# Redesigning a minibinder against a Demequina septum formation protein

The target is a Septum formation family protein from unclassified Demequina.

Target sequence: MGSVRAGAAVAGVMTSMLALAACSSPAAQDVVPRQLSVGECIDFGSYVTSANGAVGGDGTSSLPQVDCGEAHDGEVYAVSTATDDAFDSDALIAEVDTLCYDSFEEYVGTPFADSSLYYSIVYPTGSTWNQGDRMLACVLVAKQQTTGSLKGSGL

Starting binder: NEKAKNLLIQILLLKSQLERAEKRMKKLKAAIKAKAKKKAKKKDDDDDDDDDDIEELEYKFYIFKSRYYRIMKKYERAKKEFAAQ

The predicted pose of the binder on its target:
């Protein structure tokens, strides 16, 4: 896999996307996500593909909903409204991380560390925050496509 | 390889989670150090609030440290599974 180091040479990955775009980036701004609901089934893998093939989707802006009877690899298991008065990405991340970790066992039936499932956190970016986004959410991520709900699955 | 792609996604999610936990533990450690230094400067201060504050932060740090190691074990398992692809 040395070849992926060229992808890692996507030094752009390391681009602390930070700050740089702050003054002039409306051209590629984030889209405010739709309101998520607990139990909603998600095509999480499609999200990764549609983000220009990038992997590592913390802070996702759009998550395609699918019928839970169809194959899927994601499921929303917690939703909350940010309690912060101003945008502070570190504070938002800490808040949603707490929500997601603490809510996992109750929803799935197994502690996170022992589970075969994973999760991704959803929180506002500066751009979506300025557009009114206050949603914090937690998405279960399965190793393989599944059908039905993962609630109480014990996986 | 779709299986390998899914494992990579999960490894990246766990790696991100570990980095966030490390940052939080670092902040807690700094806060504990700062409060301990402040208490040492108050020579005959009998204010027990400082002791309770430090104990609370130390308990938080212990919880996050325990959580961190559990996530680390899950991360190492995921990397092993990926390497077997």
């Amino acid at each position: 896999m040395g070849s992926v180091r060229a992808g890692a040479a996507v030094a752009g990955v390391m681009t602390s996307m930070l700050a740089l775009a702050a003054c002039s980036s409306p051209a590629a701004q984030d889209v405010v996500p739709r309101q998520l609901s607990v139990g909603e089934c998600i095509d999480f893998g499609s999200y990764v593909t549609s983000a220009n093939g990038a992997v590592g989707g913390d802070g996702t802006s759009s998550l395609p909903q699918v019928d839970c009877g169809e194959a899927h690899d994601g499921e929303v298991y917690a939703v909350s409204t940010a309690t912060d008065d101003a945008f502070d990405s570190d504070a938002l991340i800490a808040e949603v991380d707490t929500l997601c970790y603490d809510s996992f066992e109750e929803y799935v039936g197994t502690p996170f560390a022992d589970s075969s499932l994973y999760y991704s956190i959803v929180y506002p970016t500066g751009s979506t925050w300025n557009q009114g986004d206050r949603m914090l959410a937690c998405v279960l991520v399965a190793k393989q496509q599944t059908t039905g709900s993962l609630k109480g699955s014990g996986l | 390889n779709e299986k390998a792609k899914n494992l990579l996604i999960q490894i990246l999610l766990l790696k991100s989670q570990l980095e966030r936990a490390e940052k939080r533990m670092k902040k807690l450690k700094a806060a504990i150090k700062a409060k301990a230094k402040k208490k040492a400067k108050k020579k005959d201060d009998d204010d027990d609030d400082d002791d309770d504050d430090i104990e609370e932060l130390e308990y938080k740090f212990y919880i996050f440290k325990s959580r961190y190691y559990r996530i680390m074990k899950k991360y190492e398992r995921a990397k092993k599974e990926f390497a077997a692809q």

Every structure and binding outcome here is a computed prediction, and nothing was measured.

## The binder's two helices

The first trial, F64→Y in the binder's second helix, seemed to hurt predicted binding badly. F64 had no steady contact with the target, yet the variant could not be docked with confidence. The contacts do not explain why one added hydroxyl mattered so much.

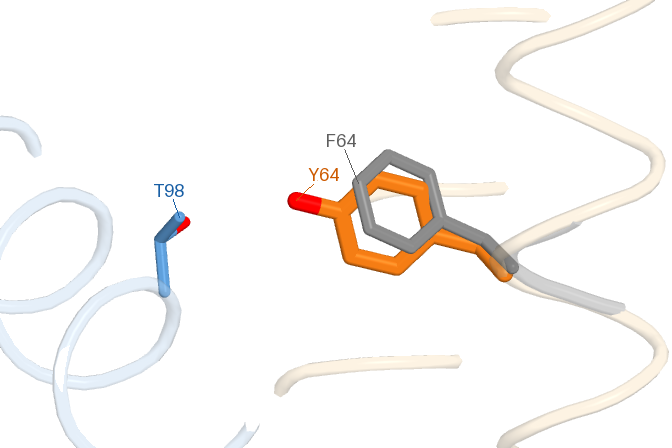
F64→Y overlaid on the earlier pose near target T98, with the old side chain in gray, the new one in orange and target residues in blue. Only one of the repeated predictions is pictured each time, with dashes for its possible hydrogen bonds; a bond that most other predictions lack is treated as absent in the text.

With Q10→W in the first helix, predicted affinity was severely compromised. Q10 had rested against target Y118 and K143 and hydrogen-bonded to the backbone of A142. No reliable pose emerged with tryptophan, whose large, rigid ring may not fit that space.

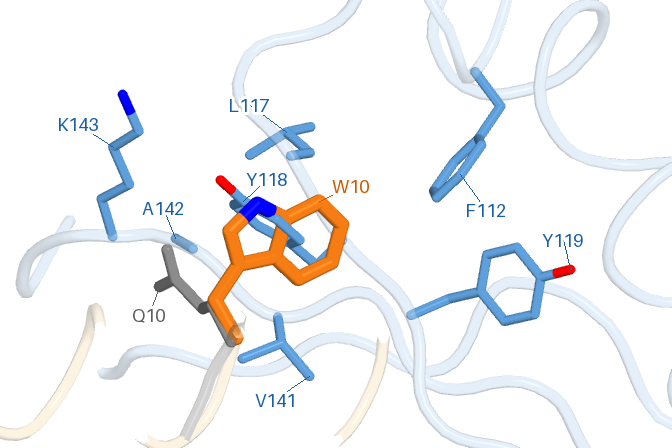
Q10→W overlaid on the earlier pose, among target residues including Y118, V141, A142 and K143.

The R20→L variant, also in the first helix, was predicted to bind far worse. R20 had formed salt bridges with target D58 and D97 while lying against I93, D97 and I121. Leucine cannot pair with those acids, which may be why the model found no convincing placement.

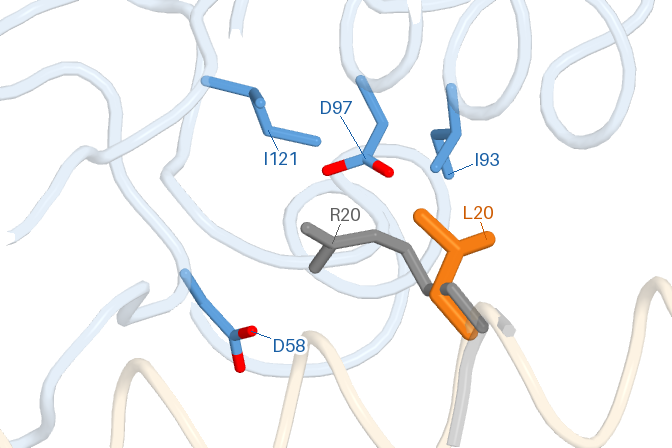
R20→L with target D58, I93, D97 and I121.

N6→K, near the start of that helix, appeared to do great harm to predicted binding. N6 had hydrogen-bonded to the backbone of target K143, and the variant's position on the target was uncertain. Lysine may have lost that bond while bringing a positive charge near another lysine.

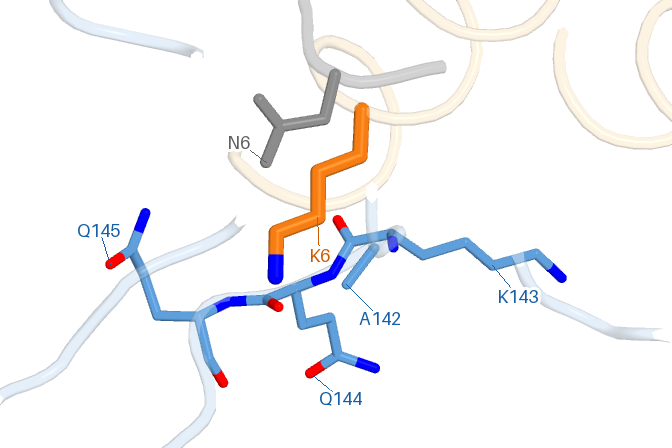
N6→K overlaid on the earlier pose beside target A142, K143, Q144 and Q145.

## Around target Y118

Predicted affinity improved with Q10→M. Methionine gave up the hydrogen bond to target A142 but kept the packing against Y118 and K143 and added V141. Elsewhere, binder N6 settled against target K143, while binder L12 lost touch with target V55.

Read alongside the tryptophan result, this suggests that the site suits a slim, flexible, nonpolar side chain. The Q10→M design became the current lead.

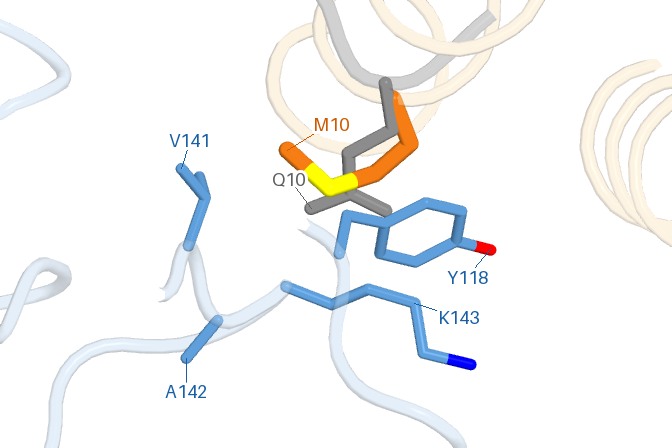
Q10→M with target Y118, V141, A142 and K143.

Adding A78→D in the second helix gave an interface predicted to bind better. Alanine had only grazed target Y118, whereas aspartate packed against it and formed a hydrogen bond, a natural pairing for a carboxylate and a tyrosine hydroxyl.

The pose shifted too. Binder N6 and L13 lost their packing on target K143 and V141 respectively, and binder R67 lost its salt bridge to target D102. The fuller contact with Y118, or the new pose, apparently outweighed these losses. The current lead now carried both M10 and D78.

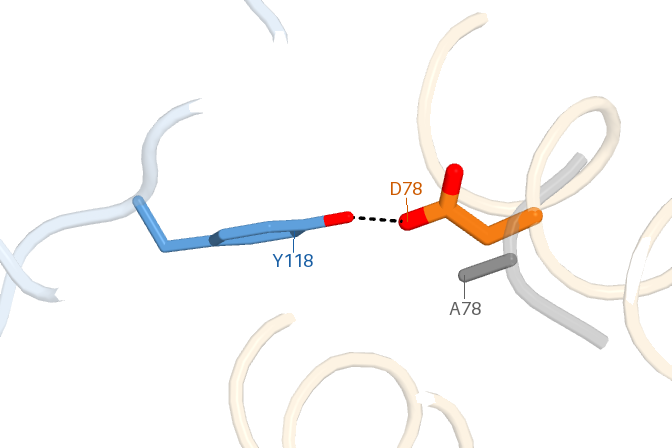
A78→D beside target Y118.

## Target F112 and its surroundings

Q17→M in the first helix seemed not to matter for predicted binding. Q17 had touched the target in the starting design but had no steady partner in the current lead. Methionine reached target F112 and Y119, yet this extra nonpolar contact brought no clear benefit, and Q17 stayed.

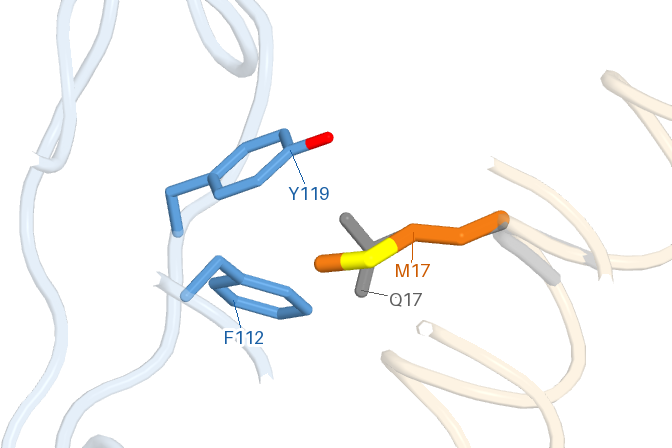
Q17→M with target F112 and Y119.

Computed affinity dropped sharply with K74→G in the second helix. K74 had hydrogen-bonded to the backbone of target F112, S115 and L117 while lying against F112 and Y118. Lysine suits such a site because its charged tip can donate to several carbonyl oxygens as its carbon chain rests on aromatic rings.

Glycine kept none of these contacts and may also have loosened the helix. Binder R77 ended up near target K143 as well, putting like charges together.

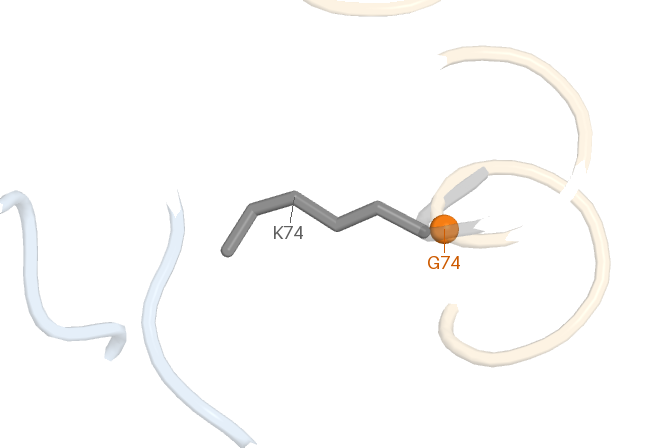
K74→G, with the old binder overlaid on the new pose and no target residue close enough to draw.

The R70→L variant, a helical turn away, was expected to bind no differently. R70 had only brushed target Y101, and leucine packed against target A113 instead. Binder N6, L13 and Q17 also picked up contacts with target K143, V141 and F112 respectively, but the current lead did not change.

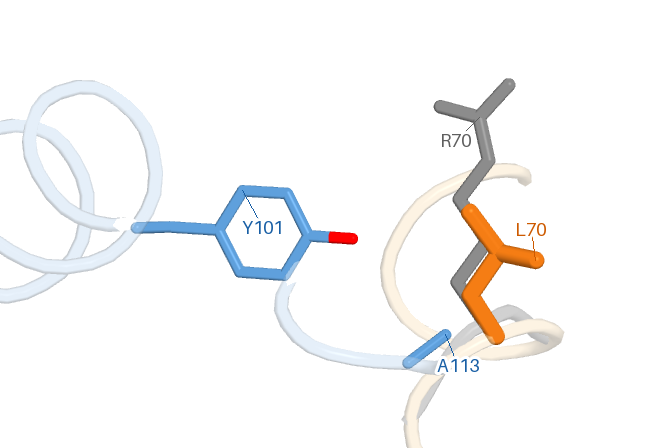
R70→L with target Y101 and A113.

R70→K likewise seemed to make little difference to predicted binding. Lysine kept the positive charge and only skimmed target Y101 and A113, while binder R24 came to rest on target A94. With arginine, leucine and lysine faring alike, position 70 appeared to contribute little, and R70 was retained.

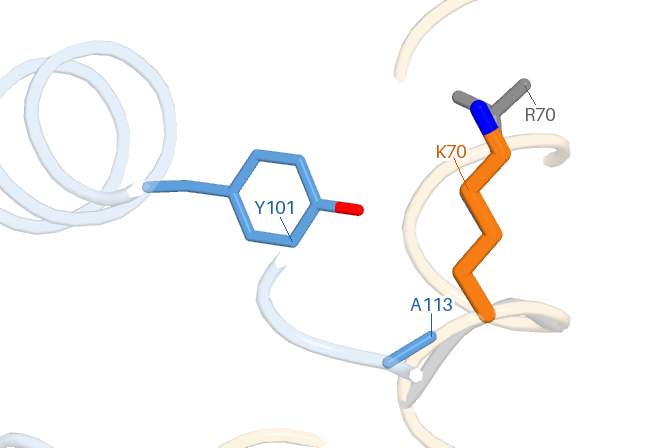
R70→K with target Y101 and A113.

## The first helix and the loop at target G53

Predicted affinity was compromised by L13→A. Leucine had only light contact with target G53 in the current lead, and alanine had no steady contact at all. The pose moved, bringing binder R24 against target A94 and restoring the salt bridge from binder R67 to target D102.

The slight contact lost hardly explains the decline. Leucine's bulk may have helped seat the helix, so L13 stayed.

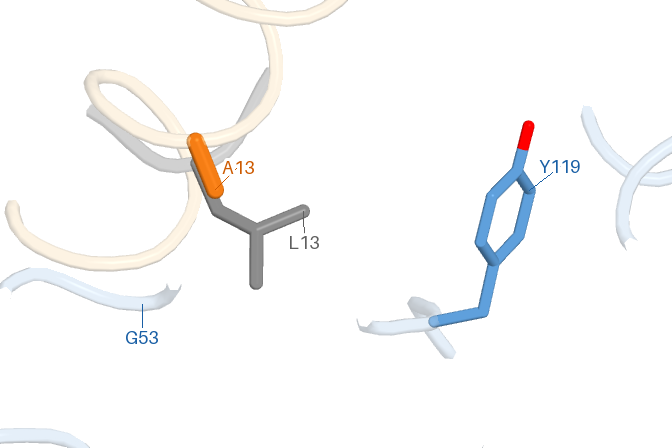
L13→A with target G53 and Y119.

With L13→I, the interface was modelled to bind about as well as the current lead. Isoleucine packed against target G56, and binder Q17 gained a hydrogen bond to the backbone of target Y119. The replacement was not kept, but it supported the idea that nonpolar bulk matters more here than exact shape.

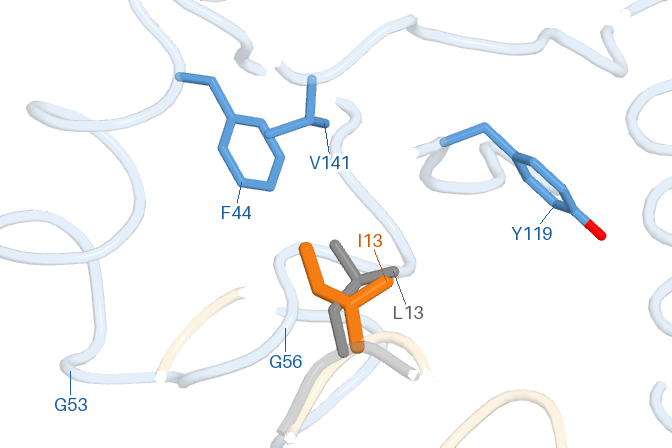
L13→I with target F44, G53, G56, Y119 and V141.

## Along target F112 to Y119

K74→M seemed to hurt predicted binding severely. Methionine preserved the packing on target F112 and Y118 but made none of lysine's hydrogen bonds to the target backbone. Binder M10 also lost its contact with target K143.

This trial separated lysine's two roles more cleanly than glycine had. Packing alone was not enough, so the charged, hydrogen-bonding tip was probably the crucial part.

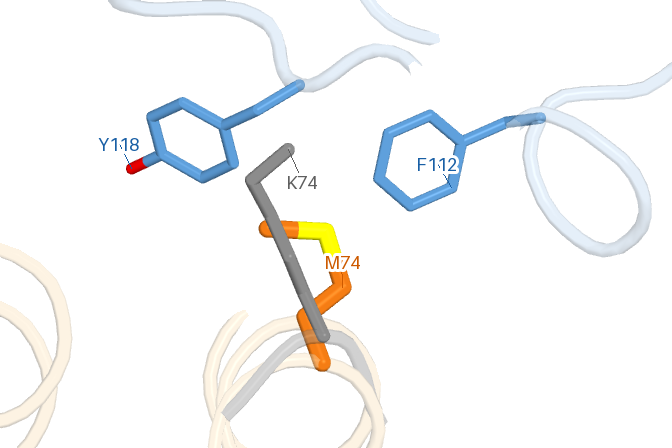
K74→M beside target F112 and Y118, with the old binder overlaid on the new pose.

Computed affinity was essentially unaltered by Q17→N. Neither glutamine nor the shorter asparagine held a steady contact with the target. Together with the methionine trial, this marked position 17 as tolerant, and the current lead stood.

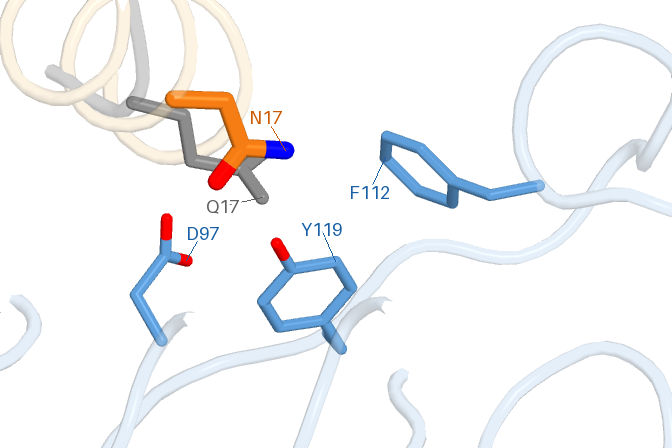
Q17→N with target D97, F112 and Y119.

The K73→Q variant, in the second helix, was predicted to bind much as before. Neither side chain engaged the target steadily, so unlike its neighbor K74, this lysine seemed dispensable. New contacts from binder R24 to target A94 and from binder R67 to target T98 brought no clear gain, and the replacement was not kept.

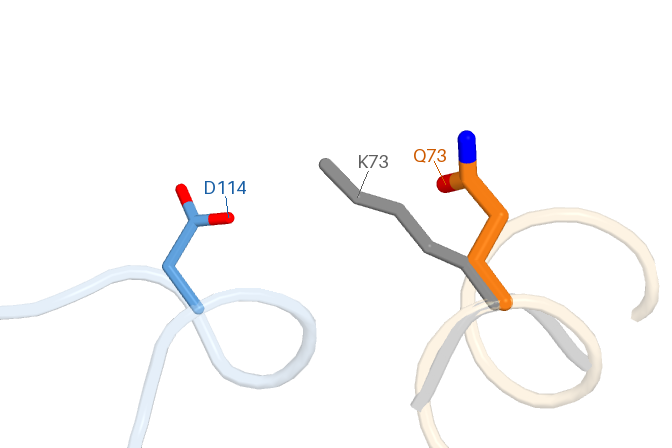
K73→Q near target D114.

D78→M appeared to have little effect on predicted binding. Methionine traded the hydrogen bond and packing at target Y118 for packing on target S116 and K143. Binder N6, L7 and M10 gained contacts with target Q144, K143 and A142 respectively, while binder K27 lost its salt bridge to target D90.

The hydrogen bond to Y118 therefore looked replaceable. Both aspartate and methionine reached the target better than alanine had, which may be what counted. D78 remained.

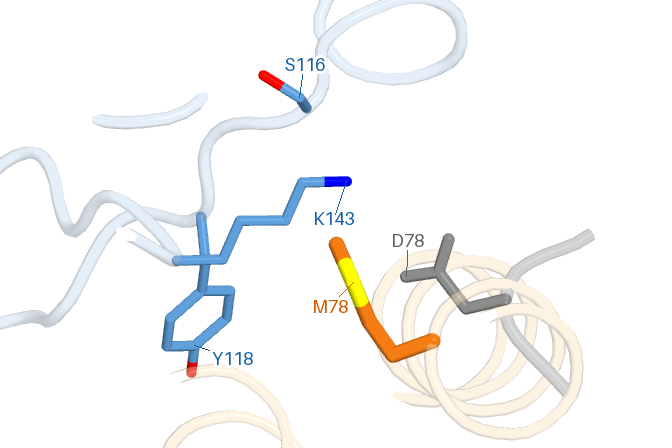
D78→M with target S116, Y118 and K143.

## The whole interface

The best design overall carried Q10→M and A78→D. It had a confidently modelled interface and was predicted to bind far better than the starting binder.

Final binder: NEKAKNLLIMILLLKSQLERAEKRMKKLKAAIKAKAKKKAKKKDDDDDDDDDDIEELEYKFYIFKSRYYRIMKKYERDKKEFAAQ

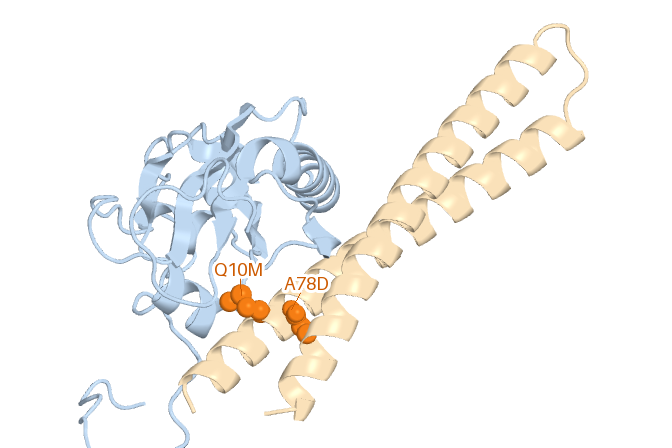
The final complex, with the target in pale blue, the binder in pale orange and the side chains that differ from the start as orange spheres.

The predictions favor a binder gathered around target Y118, which was touched by binder M10, L14, K74 and D78. Position 74 is best kept as lysine, which bonds to the backbone of target F112, S115 and L117. Position 10 favors a flexible nonpolar chain against target Y118, V141 and K143. Position 78 favors a side chain that reaches the target, with aspartate and methionine doing about equally well, and position 13 prefers the bulk of leucine or isoleucine.

Binder R77 added hydrogen bonds to the backbone of target A113 and S115, and binder K27 paired with target D90, though neither position was varied. Positions 17, 70 and 73 tolerated every replacement tried without a predicted gain.

The predictions argue against tryptophan at 10, alanine at 13 and removing the charged tip of K74. They also disfavor N6→K, R20→L and F64→Y, although these were tried only on the starting binder, and none of the three positions was among the final design's steady contacts.